Mutating a minibinder against Clostridium ribose 5-phosphate isomerase

The target is ribose 5-phosphate isomerase from Clostridium, possibly a single domain of it: MIDRYYKIIELLCTYYDIDINQSKDFLRSRENKYMFLLLMKKYDCVKKEELMNILKAKSSRSINYNVKKAEEKFLINKEFRDKYLYVEEEIEKML

The starting binder has 65 residues: MLTEAEDFALLLRYFYFKFGPRYAETPDGKAALRAARAGDAREFQRSLLKIHDKAIEDEEREARQ

The predicted pose of the binder on its target:
Amino acid sequence: MIDRYYKIIELLCTYYDIDINQSKDFLRSRENKYMFLLLMKKYDCVKKEELMNILKAKSSRSINYNVKKAEEKFLINKEFRDKYLYVEEEIEKML
Amino acid sequence: MLTEAEDFALLLRYFYFKFGPRYAETPDGKAALRAARAGDAREFQRSLLKIHDKAIEDEEREARQ
Repeated sequence: MIDRYYKIIELLCTYYDIDINQSKDFLRSRENKYMFLLLMKKYDCVKKEELMNILKAKSSRSINYNVKKAEEKFLINKEFRDKYLYVEEEIEKML
Repeated sequence: MLTEAEDFALLLRYFYFKFGPRYAETPDGKAALRAARAGDAREFQRSLLKIHDKAIEDEEREARQ
């Protein structure tokens, strides 16, 4: 749902102290991209084709690879888990 | 911020929710549960990663069918 997508983007920009007008630069960071992908998967906000366009990915295989890497980071990196869980909690307040 | 104990409990819940229906009785699932019972968070996370990789392989194979 596109409305949910924009709410999540706004929250991410606030959390990372990033100007929403610079949100494409936000996604160039690997950690930020991984956070974004986990949230998009959890909340089913956009289709994979749209994710490819947003991330400037050349293929759906690239998206699948990055989702895999994001999930790996979540499983092994407590600092990243703490950030994800905080953001997830804030999103749940909006719903 | 979660404590280390709370974080371990979260990962154990993630294991059951995400992988339990299909992967708990596999060799890697059993290894994960043994590590959890031993309080070995590092080994538990390593087992989770193996299960995650297996689940991705299974999903990709099933998508091609």

The site runs from target Lys68 to Leu85 and is mostly helical. Its hydrophobic Phe74, Leu75, Ile76 and Leu85 lie among charged residues, including Glu71, Glu72, Lys78, Arg81 and Asp82. The binder meets it with an N-terminal loop and helices 1 and 3. All structures and binding outcomes here come from prediction, not measurement. Mutations are always in the binder, and each mutant is built on and compared with the incumbent, the best design so far.

What do Leu10→Ala, His52→Tyr and Asp53→Arg do together? The mutant scores level with the starting design, which stays. On helix 3, Tyr52 gains hydrogen bonds to target Glu71 and the Lys68 backbone, while Arg53 removes an acid from beside target Glu72. On helix 1, Ala10 gives up leucine's packing against target Phe74 and only grazes Leu85. Gains and losses may cancel.

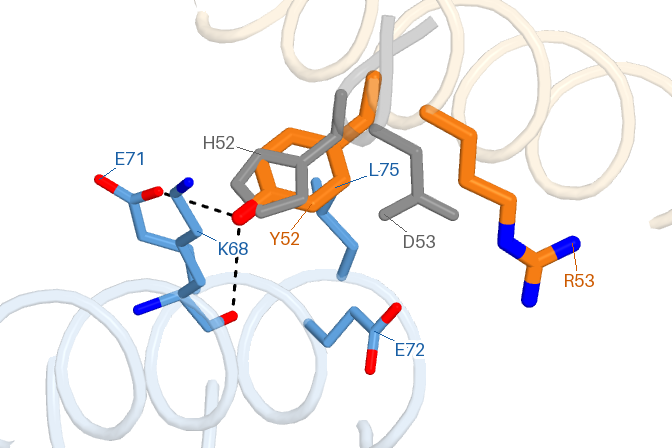
His52→Tyr and Asp53→Arg, with old side chains gray, new ones orange, and target Lys68, Glu71, E&#8203;nd-of-site neighbours omitted, Glu72 and Leu75 blue. In every panel, a dashed line is a polar contact in that particular model; a bond that most other predictions lack is treated as absent in the text.

How does the binder take Leu2→His, Thr3→Val and Leu48→Phe? It is predicted to bind far worse. In the loop, Leu2 rests against target Leu85 and hydrogen-bonds through its backbone to Lys78 and Asp82, while binder Thr3 and Leu48 make only glancing contact. The mutant cannot be placed reliably, so a disturbed loop is just one possible cause.

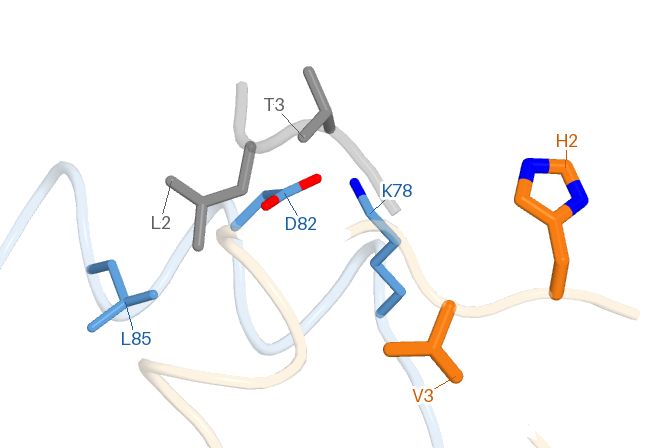
Leu2→His and Thr3→Val, laid onto the incumbent's pose, with target Lys78, Asp82 and Leu85.

What follows from Asp7→Glu, Gln45→Asp and Asp53→His? The modelled interaction gets much weaker, leaving no dependable binding mode. Binder Asp7, on helix 1, forms a salt bridge with target Arg81. Glutamate keeps the charge but may reach too far, although either helix 3 mutation could also be responsible.

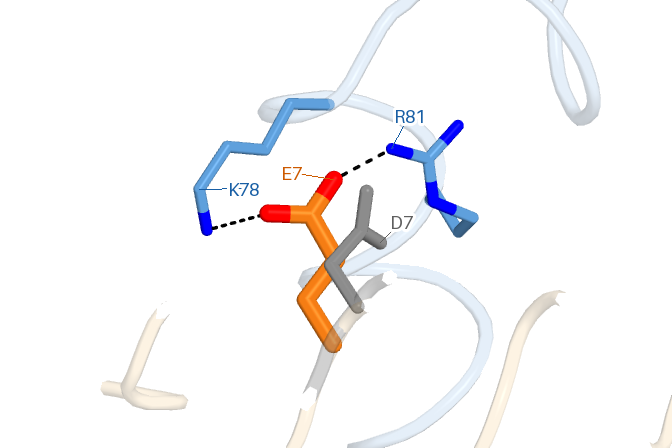
Asp7→Glu beside target Lys78 and Arg81.

Where do Leu10→Glu, Lys18→Arg and Leu49→Met leave the design? They are predicted to be tolerated, without displacing the incumbent. Glu10 still meets target Leu85 but loses Phe74. Arg18, on helix 1, gains a salt bridge to target Glu71, and Met49, on helix 3, adds target Leu75 to leucine's contacts with Glu72 and Ile76. Elsewhere, binder Arg13 pairs with target Glu88 and the loop loses its hydrogen bond to target Asp82, in what looks like an even trade.

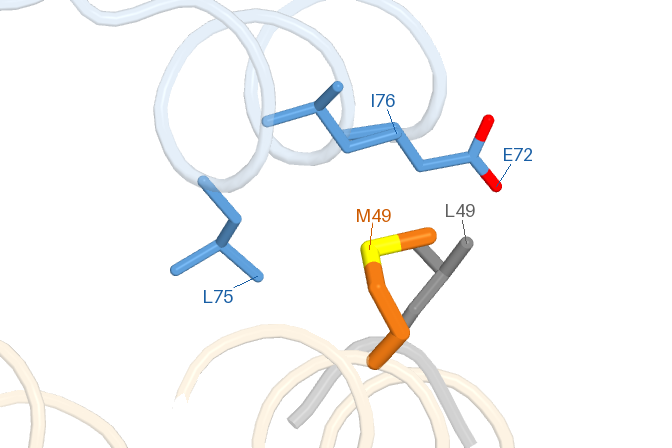
Leu49→Met with target Glu72, Leu75 and Ile76.

What if the loop receives Leu2→Asp and Thr3→Trp? This mutant scores far below the incumbent, and its position on the target is uncertain. Aspartate would put a negative charge near target Asp82 and remove a hydrophobic partner for Leu85. The bulky tryptophan may also be hard to accommodate.

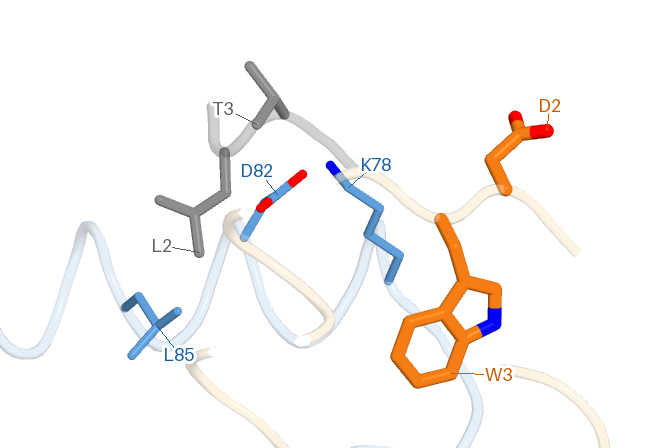
Leu2→Asp and Thr3→Trp, overlaid on the incumbent's pose, near target Lys78, Asp82 and Leu85.

How does Gln45→Met fare alone? It is predicted to bind worse. Gln45, on helix 3, only brushes target Leu75, Ile76 and Arg81, and the mutant has no trustworthy placement. These light contacts do not explain the loss.

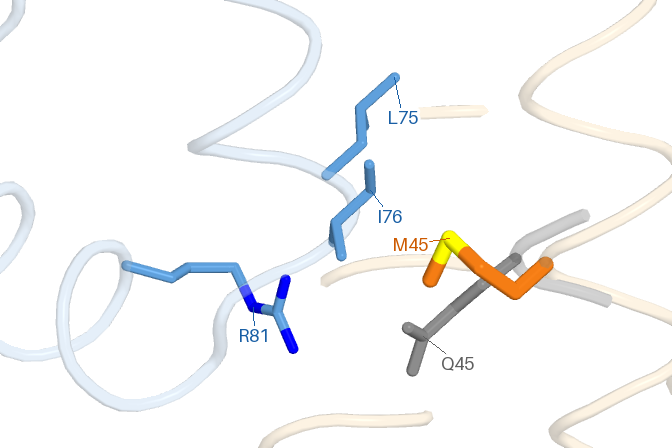
Gln45→Met near target Leu75, Ile76 and Arg81.

What comes of pairing Leu10→Arg with Leu49→Ile? The mutant is inferior by the score, with its docking unresolved. Both leucines cover hydrophobic target surface, Leu10 at Phe74 and Leu85, and Leu49 at Ile76. Arginine might be repelled by target Arg81, or the β-branched isoleucine might fit poorly, and the two effects cannot be separated.

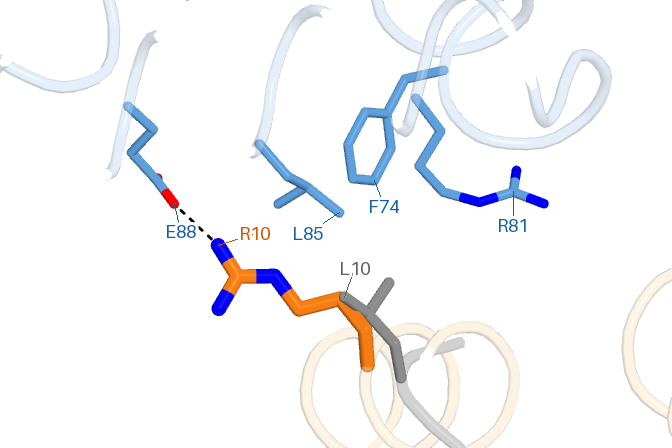
Leu10→Arg among target Phe74, Arg81, Leu85 and Glu88.

What is the effect of Leu11→Phe on helix 1? It is predicted to be severely damaging. Leu11 lies against target Arg81, the salt-bridge partner of binder Asp7. No convincing complex emerges with phenylalanine, which suggests too little room for a rigid ring.

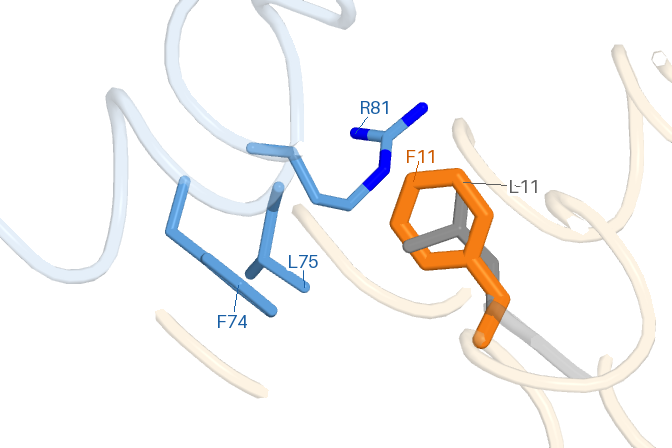
Leu11→Phe with target Phe74, Leu75 and Arg81.

How do Asp7→Leu, Leu10→Tyr and Ile56→Val compare with the incumbent? They score far below it and yield no reliable pose. Leucine at position 7 cannot form the salt bridge to target Arg81, a plausible cost. Tyr10 would also bring a hydroxyl toward hydrophobic target residues, whereas Ile56, on helix 3, has only a faint contact with target Glu71 to lose.

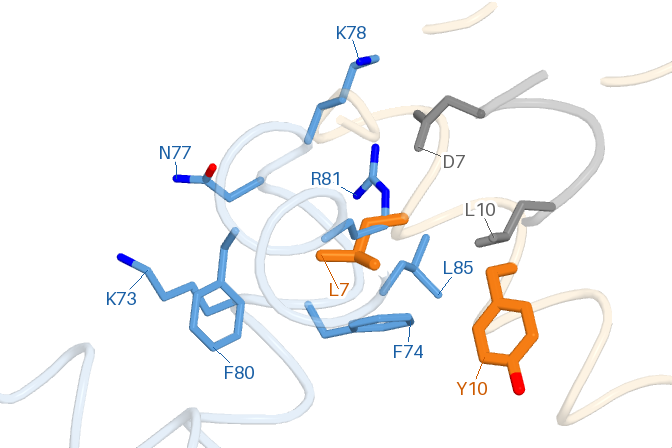
Leu10→Tyr and Asp7→Leu, laid onto the incumbent's pose, with target residues including Phe74, Lys78, Arg81 and Leu85.

What happens with Met1→Asn and Leu49→Phe? The modelled interaction gets much weaker, and its geometry becomes uncertain. Met1, in the loop, hardly reaches target Asp82, while Leu49 sits against target Glu72 and Ile76. Crowding at position 49 therefore seems the likelier cause, though it is not isolated.

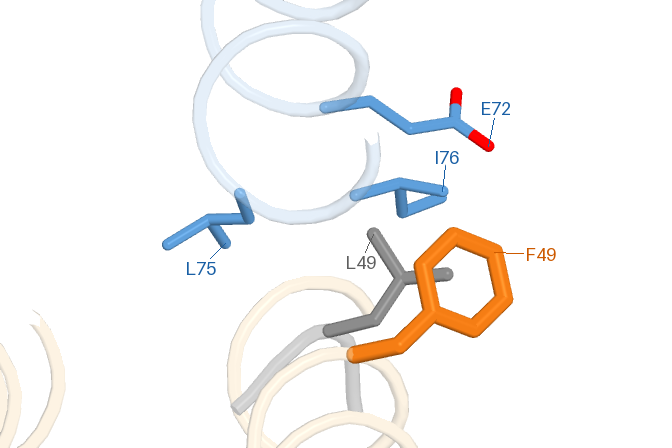
Leu49→Phe beside target Glu72, Leu75 and Ile76.

What do His52→Tyr and Asp53→Arg do by themselves? The mutant is predicted to bind better and becomes the incumbent. Tyr52 keeps histidine's contacts with target Glu71 and Leu75, extends them to Lys68 and Glu72, and hydrogen-bonds to Glu71. Arg53 replaces a like-charge pairing with target Glu72 by a salt bridge, though it sits near target Lys69. The two share the credit. Since adding Leu10→Ala erases this gain, the larger side chain at position 10 appears to contribute.

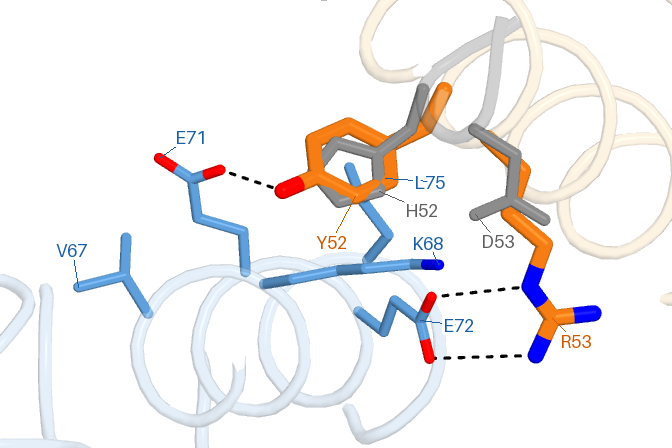
His52→Tyr and Asp53→Arg with target Val67, Lys68, Glu71, Glu72 and Leu75.

How does this incumbent respond to Thr3→Leu, Leu11→Met and Leu49→Ile? The mutant is far inferior by the score and cannot be docked with confidence. It reshapes two packing residues, Leu11 at target Arg81 and Leu49 at target Glu72 and Ile76. Both replacements are hydrophobic, so exact shape may matter, but the loop mutation could also contribute.

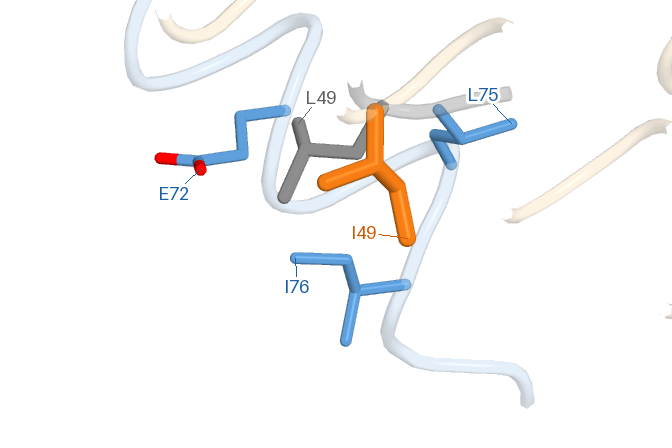
Leu49→Ile near target Glu72, Leu75 and Ile76.

What does Tyr14→Leu do on helix 1? It scores above the incumbent and is carried forward. Tyrosine leans on target Phe74 and Leu75, whereas leucine merely skims Leu75. Reduced contact does not explain a gain, though the smaller side chain may let the surrounding interface settle more easily.

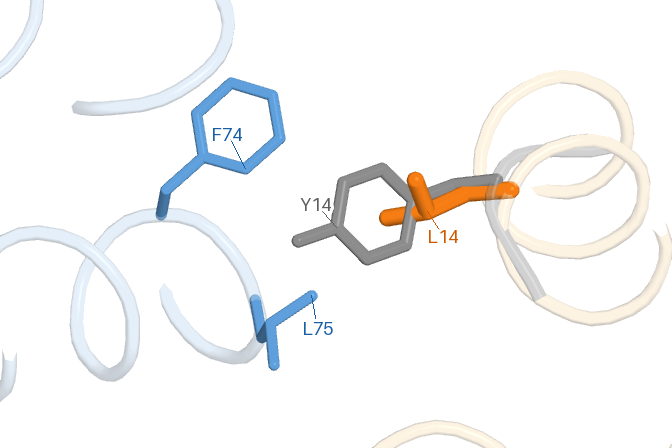
Tyr14→Leu with target Phe74 and Leu75.

Does Thr3→Ser alter anything? The modelled interaction is about as strong as before, and Thr3 stays. Both small hydroxyl-bearing residues only graze target Lys78, so threonine's methyl group seems to matter little.

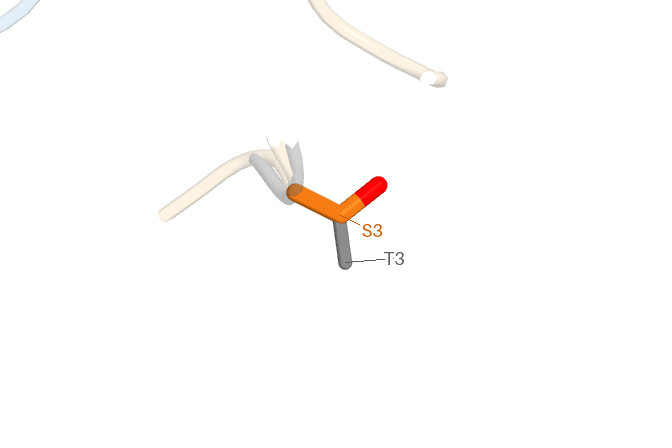
Thr3→Ser, with no target residue close enough to be drawn.

What results from Leu2→Arg, Leu10→Phe and Glu62→Arg? The set is predicted to be advantageous, and all three are kept. Arg2 retains the backbone hydrogen bond to target Lys78 and the contact with Leu85. It exchanges the backbone bond to target Asp82 for a salt bridge, despite lying near Arg81. Leu10 in the incumbent packs only against target Leu85, while Phe10 spans Phe74, Arg81 and Leu85. Position 62, on helix 3, makes no lasting contact before or after, so the other two are the likelier contributors, though neither is tested alone.

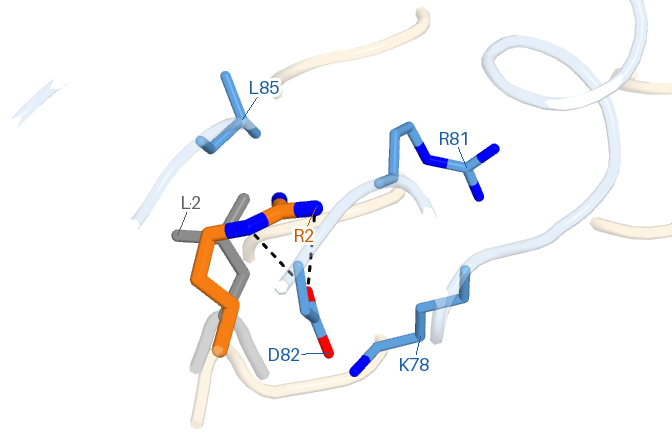
Leu2→Arg among target Lys78, Arg81, Asp82 and Leu85.

How do Phe10→His and Leu49→His fare? The mutant is predicted to bind far worse, with no well-defined complex. Binder Phe10 covers target Phe74 and Leu85, and binder Leu49 covers target Ile76. The more polar histidine is probably a poor match for one or both patches.

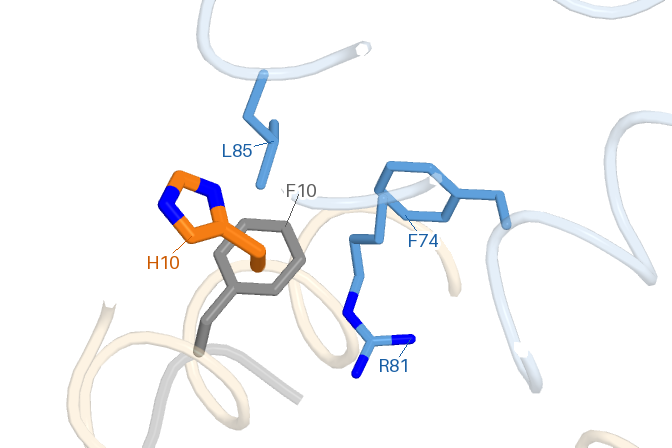
Phe10→His with target Phe74, Arg81 and Leu85.

What does Leu11→Phe do now that binder positions 10 and 14 have changed? It scores far below the incumbent, again without a credible pose to replace leucine's packing against target Arg81. The same result in two backgrounds strengthens the inference that a ring does not fit here.

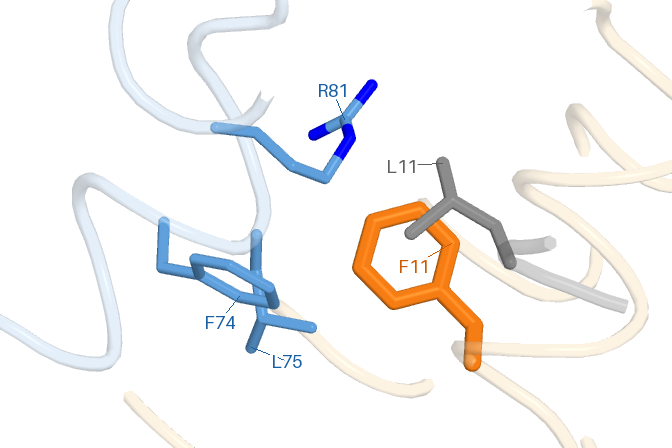
Leu11→Phe beside target Phe74, Leu75 and Arg81.

What does Lys18→Arg contribute alone? It is predicted to be tolerated but brings no clear gain, so Lys18 stays. Lysine has no stable partner in the incumbent, whereas arginine forms a salt bridge to target Glu71 while approaching target Lys41. Attraction and repulsion may offset each other.

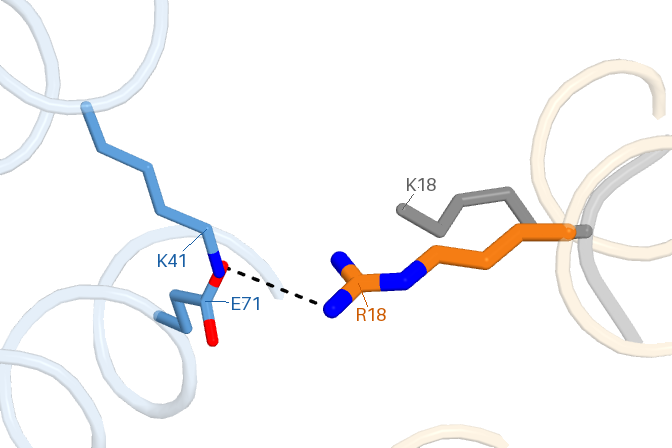
Lys18→Arg with target Lys41 and Glu71.

What if Met1→Gly and Ile56→Val accompany Lys18→Arg? The mutant scores about the same as the incumbent and is not adopted. Arg18 again pairs with target Glu71 near Lys41. Gly1 loses methionine's faint contacts with target Lys78 and Asp82, and Val56 meets target Lys68 where isoleucine has no steady partner. These peripheral changes appear to add up to little.

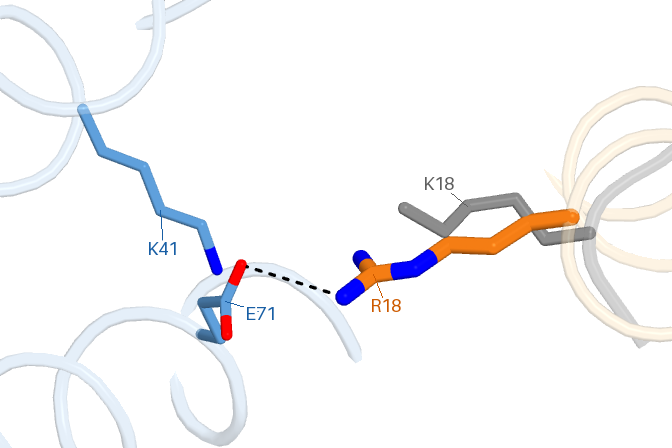
Lys18→Arg in the triple mutant, near target Lys41 and Glu71.

The best design overall carries Leu2→Arg, Leu10→Phe, Tyr14→Leu, His52→Tyr, Asp53→Arg and Glu62→Arg. It is predicted to bind far better than the starting design, through a confidently modelled interface. Its sequence is: MRTEAEDFAFLLRLFYFKFGPRYAETPDGKAALRAARAGDAREFQRSLLKIYRKAIEDEERRARQ

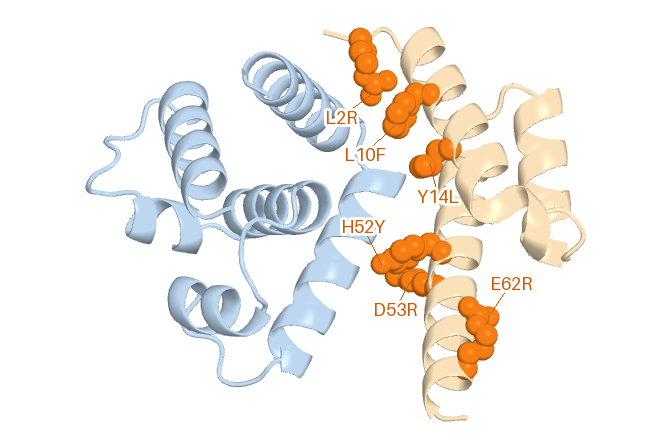
The final complex, with the target pale blue, the binder pale orange, and side chains that differ from the start as orange spheres.

Against this target, the predictions favor closely fitted hydrophobic side chains flanked by complementary charges. On the loop and helix 1, that means Arg2 facing target Asp82, Asp7 paired with target Arg81, Leu11 against that same arginine, and Phe10 across target Phe74 and Leu85. Leucine is preferred to tyrosine at binder position 14. On helix 3, they favor Leu48 on target Leu75, leucine or perhaps methionine at position 49 on target Ile76, Tyr52 hydrogen-bonded to target Glu71, and Arg53 paired with target Glu72.

The clearest things to avoid in the binder are phenylalanine at position 11 and methionine at 45, each predicted to be damaging alone. With less certainty, because the mutations come in groups, the predictions also disfavor replacing Asp7 or introducing histidine or aspartate at 2, hydrophobic residues at 3, arginine, tyrosine or histidine at 10, and isoleucine, phenylalanine or histidine at 49. Alanine at 10 also carries a predicted cost. An added contact, even a salt bridge like that of binder Arg18, does not by itself ensure a stronger modelled interaction.